# Minibinder mutants against a PaaI family thioesterase

The target was a PaaI family thioesterase from Enterobacteriaceae.

Target sequence: MFSEHPDGSVCADYTANHRHQGYTGLLHGGMTSTLLDAAMTHCLFMQGVQALTAELTVRFISPVCTGDKLMVCARLLGQRRGIYLLEAWLTKGQQQTVARATAKFIVPSQDIALAHR

Starting binder sequence: SASFRLRFEREGDEVRATLVFRDGDLEQEGTWYLKNFDIDDPEEVRRFRELHRRYFRLKAARIR

Backbone model:
């Protein structure tokens, strides 16, 4: 499903269908969030990193309708001390961004309790 | 067991949703800026909550 591009990003094609509808045929925002986060998670997995989403910010830009042909992509923006910063975007057609996300991912450790101080 | 705090705030023609998931010592949070989201529709709110609750629970289970 995901392919890796030369710049380190990963992308996958996706067709919106009625099972992902929210109201009146539009893609439900929750399913869009799931696609964006999955792309970022996969991007890290391809780099040998298994991490948990600690913060997720999603911006919905344009509506998505049932039947729309979409592409979800993600890439690593940076990393330091076990924190990975990623971005993802969902496009319709060649270059129309319909949603965008950023996230911080954290590799779990024995001291996971300290993560919520 | 796991807990969720979900809040919606109207901001012009957008809705800002903030969700905090806690499971033991693990805490995860998200912020969504939603267009065309009806916070007065109980089904839209319930589906948003359920999808993200399930998603965060599955993510948390990967660490234990």
């Amino acid at each position: 499903m995901f392919s890796e591009h030369p710049d380190g990003s990963v992308c996958a094609d996706y067709t919106a269908n009625h099972r992902h509808q929210g109201y009146t045929g539009l893609l439900h925002g929750g399913m869009t969030s799931t696609l964006l986060d999955a792309a970022m998670t996969h991007c890290l997995f391809m780099q040998g990193v298994q991490a948990l989403t600690a913060e997720l910010t999603v911006r919905f830009i344009s509506p998505v309708c049932t039947g729309d042909k979409l592409m979800v992509c993600a890439r690593l923006l940076g990393q330091r001390r076990g924190i990975y910063l990623l971005e993802a975007w969902l496009t319709k057609g060649q270059q129309q961004t319909v949603a965008r996300a950023t996230a911080k991912f954290i590799v779990p450790s024995q001291d996971i309790a300290l993560a919520h101080r | 067991s796991a807990s969720f705090r979900l809040r919606f705030e109207r901001e012009g023609d957008e809705v800002r949703a903030t969700l905090v998931f806690r499971d033991g010592d693990l805490e995860q949070e998200g912020t969504w800026y939603l267009k065309n989201f009806d916070i007065d529709d109980p089904e839209e709110v319930r589906r948003f909550r359920e999808l993200h609750r399930r998603y965060f629970r599955l993510k948390a289970a990967r660490i234990r």

All structures and effects were computed predictions, and none was confirmed by experiment.

## The helix near target Gly30

The binder mutation Leu51Phe was expected to enhance affinity over the starting design. Leucine had rested against target His28 and Gly30, and phenylalanine kept both while also reaching target Met31. Elsewhere, binder Arg47 lost its hydrogen bond to the backbone of target Gln21, and binder His52 lost contact with Gly30. The broader nonpolar surface of the ring probably outweighed those losses. This mutant became the incumbent.

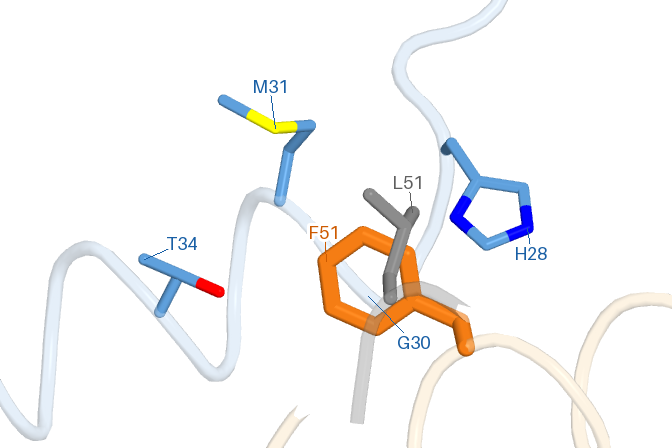
Leu51Phe beside target His28, Gly30, Met31 and Thr34, with the old side chain gray, the new one orange and target residues blue. The close-ups each come from a single predicted structure, whose polar contacts are dashed; the text goes by what most predictions agree on, which may be fewer bonds.

## The paired strands

With Thr31Tyr, the modelled interface deteriorated sharply. Thr31, in the binder's third strand, had formed backbone hydrogen bonds with target Leu56 and Val58. The mutant could not be placed reliably, so its contacts were unknown. Threonine favors an extended backbone, and a much larger ring may have been hard to accommodate where the strands paired.

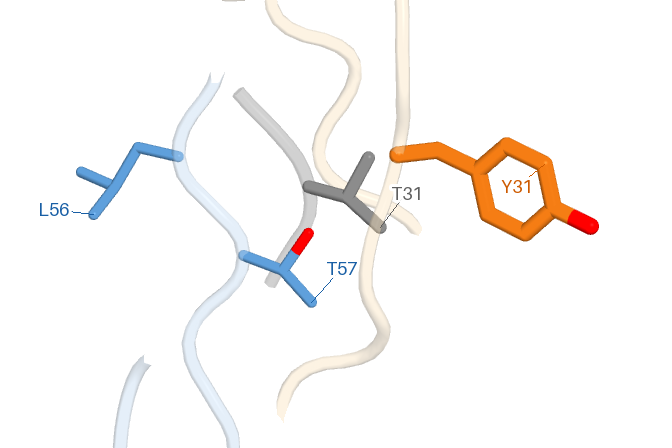
Thr31Tyr laid onto the incumbent's pose, with target Leu56 and Thr57.

Trp32Val, at the next strand position, was expected to hurt. Tryptophan had covered target Val58 and Phe60 and made a hydrogen bond to target Ser33. No dependable binding arrangement emerged for the mutant, but valine offers much less surface and has no side-chain hydrogen-bonding group.

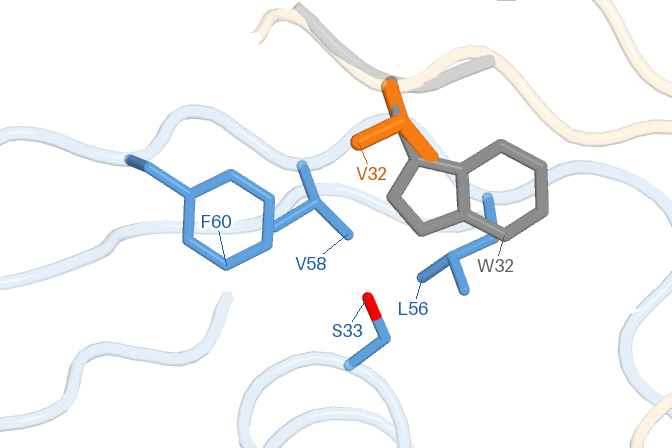
Trp32Val with target Ser33, Leu56, Val58 and Phe60.

Trp32His ranked far worse than the incumbent, and its placement was also uncertain. Histidine is aromatic and can form hydrogen bonds, yet it is smaller and more polar than tryptophan. Together, the two replacements suggested that target Val58 and Phe60 needed a large hydrophobic partner.

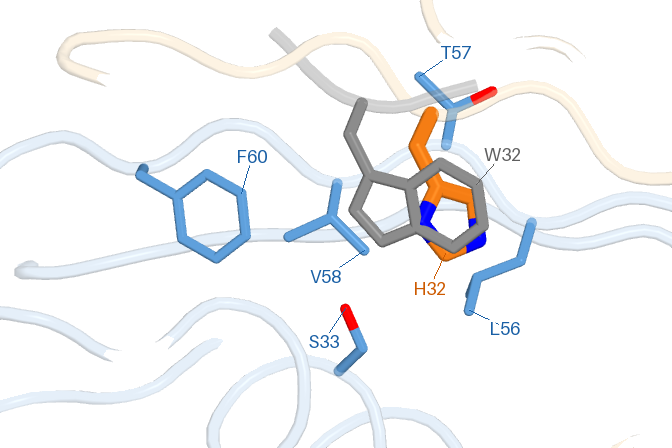
Trp32His with target Ser33, Leu56, Thr57, Val58 and Phe60.

## Polar and charged contacts on helix and strand

The predicted effect of Lys59Tyr, in the binder's helix, was negative. Lysine had made a salt bridge with target Asp37 and hydrogen bonds to target Thr41 and Thr53. Tyrosine lay against target Leu52 and Thr53 and still bonded to Thr53, but the added packing apparently did not repay the lost charge pair and the bond to Thr41.

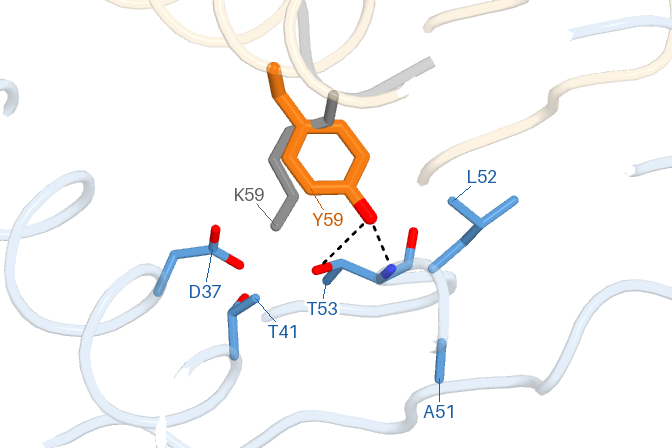
Lys59Tyr with target Asp37, Thr41, Ala51, Leu52 and Thr53.

Tyr33Arg was expected to reduce affinity greatly. Binder Tyr33 had paired through its backbone with target Val58 and Phe60, while its side chain leaned on target Arg59. The mutant had no trustworthy pose. Arginine removed the ring and would have brought a positive charge beside Arg59, both plausible costs.

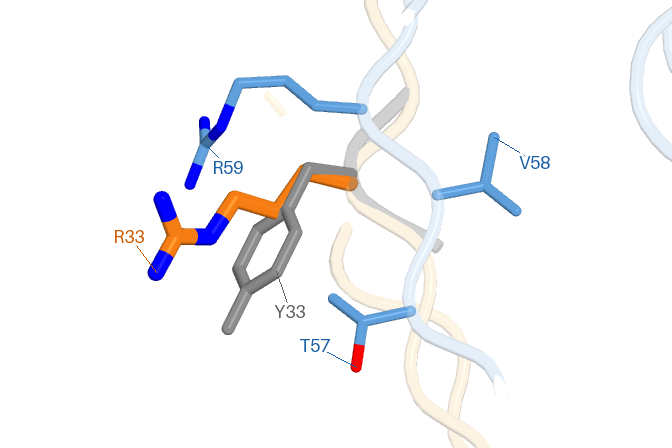
Tyr33Arg laid onto the incumbent's pose, with target Thr57, Val58 and Arg59.

Arg47Leu ranked about level with the incumbent. By this stage the helix arginine only grazed target Gly22, Tyr23 and His28, whereas leucine settled against His28. Trading marginal contacts for a small patch of packing seemed to matter little, and Arg47 stayed.

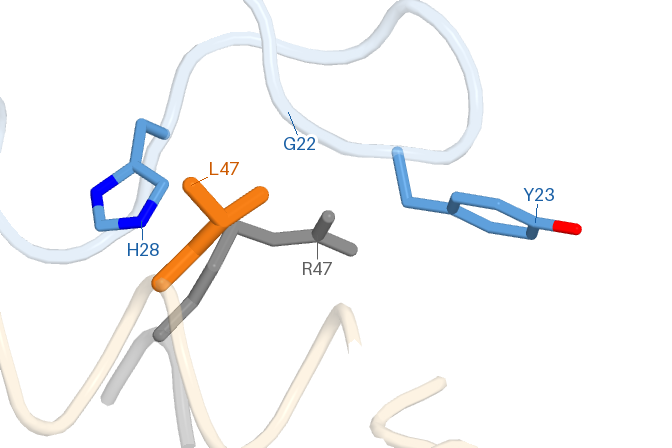
Arg47Leu with target Gly22, Tyr23 and His28.

Tyr33Glu was expected to hurt. In principle glutamate could have paired with target Arg59, but the prediction gave no reliable geometry to support that. Since both charges ranked below tyrosine, the ring's packing on Arg59 was probably what mattered, with repulsion perhaps explaining the larger penalty for arginine.

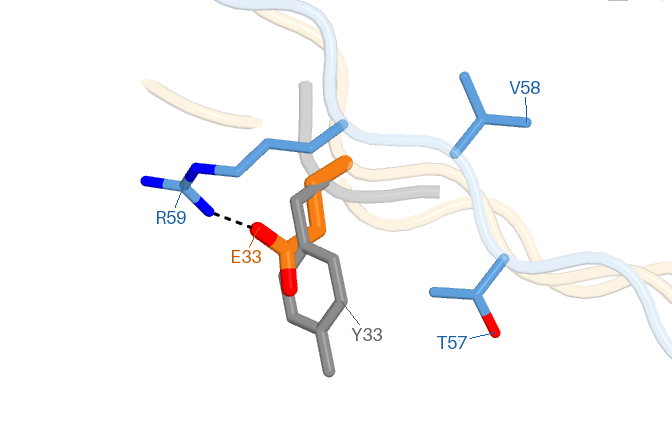
Tyr33Glu with target Thr57, Val58 and Arg59.

With Glu29Ile, in the third strand, the modelled interface improved. Glutamate had made backbone hydrogen bonds with target Ala54 and Leu56, but held its negative charge close to target Glu55. Isoleucine preserved the pairing and presumably relieved the repulsion. The new incumbent carried Leu51Phe and Glu29Ile.

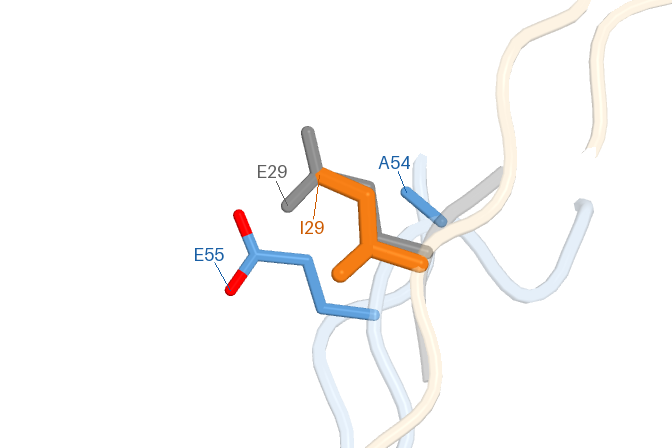
Glu29Ile with target Ala54 and Glu55.

Tyr33Arg, repeated on this incumbent, again ranked far worse. Here the tyrosine had lain across target Thr57 as well as Arg59, with its backbone pairing intact. The arginine mutant once more lacked a convincing placement, so the gain at binder position 29 did not appear to make the ring dispensable.

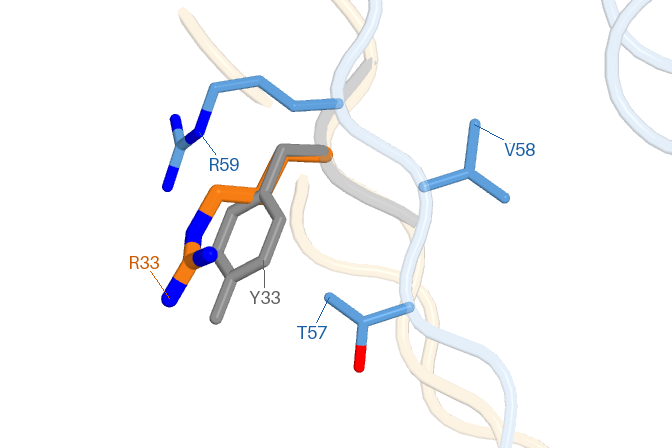
Tyr33Arg laid onto the pose of the Ile29 incumbent, with target Thr57, Val58 and Arg59.

Ile29Asn left predicted affinity essentially unchanged. Asparagine made the same backbone bonds to target Ala54 and Leu56. Because a polar and a hydrophobic residue served about equally, the earlier gain likely came from removing the negative charge rather than from any special fit of isoleucine. Ile29 was retained.

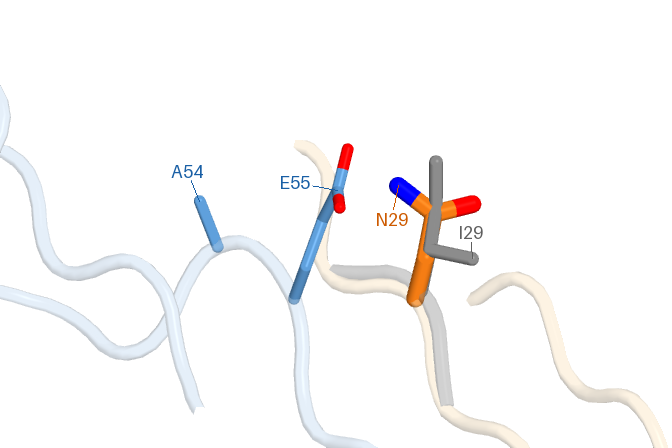
Ile29Asn with target Ala54 and Glu55.

## The rim of the interface

The predicted effect of Glu44Ser was neutral. This helix glutamate had touched Tyr23 in a target loop, while serine found no lasting partner. Binder Phe51 meanwhile regained its packing on target His28, which had lapsed in the incumbent. Either the Tyr23 contact was worth little or the changes offset each other, and the mutation was not kept.

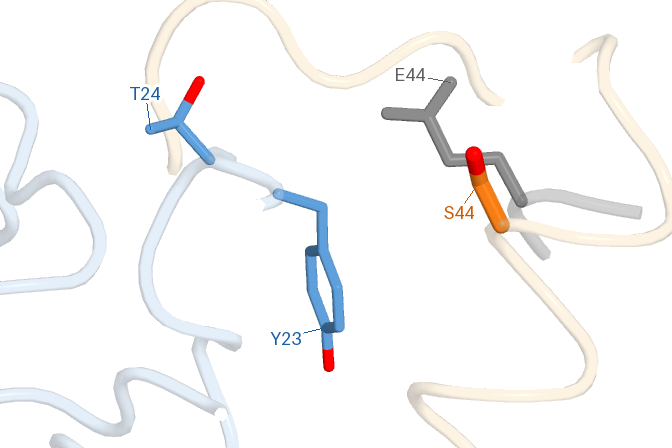
Glu44Ser with target Tyr23 and Thr24.

Glu14Leu, in the binder's second strand, was expected to reduce affinity. Glutamate had formed a salt bridge with target Arg59, which leucine merely brushed. As at binder position 59, giving up a charge pair appeared costly.

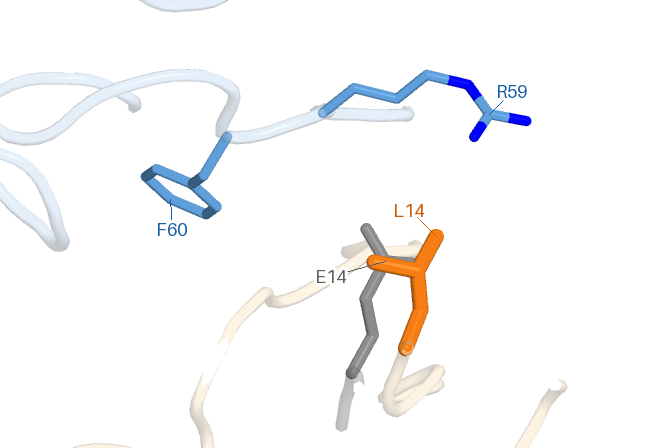
Glu14Leu with target Arg59 and Phe60.

Arg64Asp, at the binder's C terminus, ranked about the same as the incumbent. Arginine had hardly reached target His116, whereas aspartate lay against target Arg117 and hydrogen-bonded to its backbone. Binder Asp23 also gained contact with His116, and binder Leu26 with target Ile112. All of this involved the target's C-terminal end, which may have been too mobile to offer much. Arg64 remained.

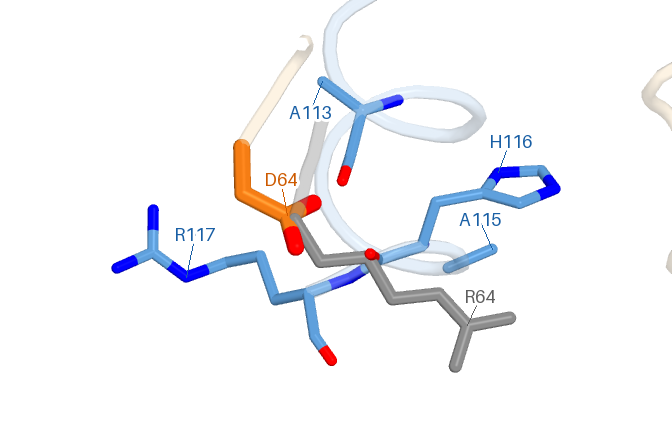
Arg64Asp with target Ala113, Ala115, His116 and Arg117.

With Phe48Leu, in the helix, the modelled interface deteriorated. Phenylalanine had made no consistent contact with the target, while leucine met target Leu26 and binder Lys59 added packing against target Asp37. These contacts did not explain the result. One possibility was that the ring had supported the binder's own fold.

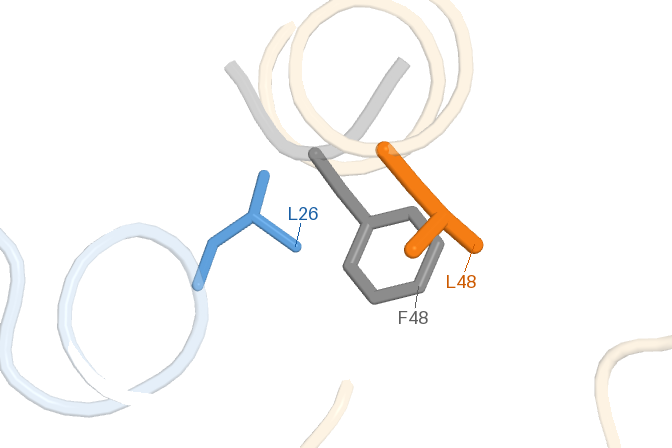
Phe48Leu with target Leu26.

Gln28Val, in the third strand, was expected to enhance affinity greatly. Glutamine had hydrogen-bonded to the backbone of target Thr53, and valine only skimmed target Thr53 and Ala54, so direct contacts did not account for the gain. Valine's branched side chain favors strand geometry and may have steadied the segment that paired with the target. The mutation was kept.

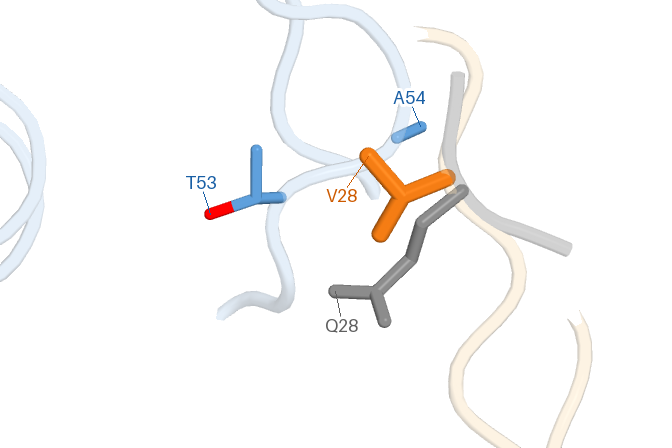
Gln28Val with target Thr53 and Ala54.

## The whole interface

The best design combined Gln28Val, Glu29Ile and Leu51Phe. It ranked far better than the start, and its interface was predicted with confidence.

Final binder sequence: SASFRLRFEREGDEVRATLVFRDGDLEVIGTWYLKNFDIDDPEEVRRFREFHRRYFRLKAARIR

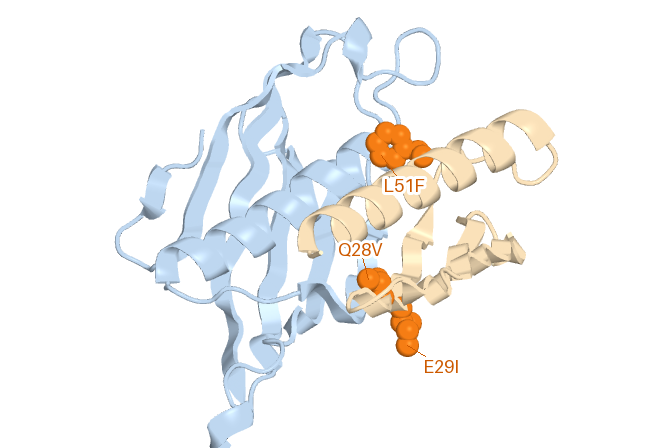
The final complex, with the target pale blue, the binder pale orange and side chains that differ from the start as orange spheres.

The predictions favored a binder strand whose positions 29, 31 and 33 paired, backbone to backbone, with the target strand from Ala54 to Phe60. Along the binder strand they preferred valine at 28, an uncharged residue at 29, threonine over bulky tyrosine at 31, tryptophan at 32 and tyrosine at 33. Binder Leu34 and Lys35 extended the packing to target Phe60 and Ile61, though neither was varied.

On the binder's helix, the predictions favored phenylalanine at 51 against target Gly30 and Met31, lysine at 59 opposite target Asp37, and keeping Phe48. The untested binder residues His52, Tyr55 and Ile63 met target Ser33, Asp37 and Leu52, respectively. On the second strand, glutamate at 14 was preferred to leucine, although its salt bridge was not among the final design's contacts. The mutations at binder positions 44, 47 and 64 made little difference.

The predictions argued against placing like charges beside target Glu55 or Arg59, giving up salt bridges, and replacing the large aromatic side chains at binder positions 32 and 33 with smaller or charged ones.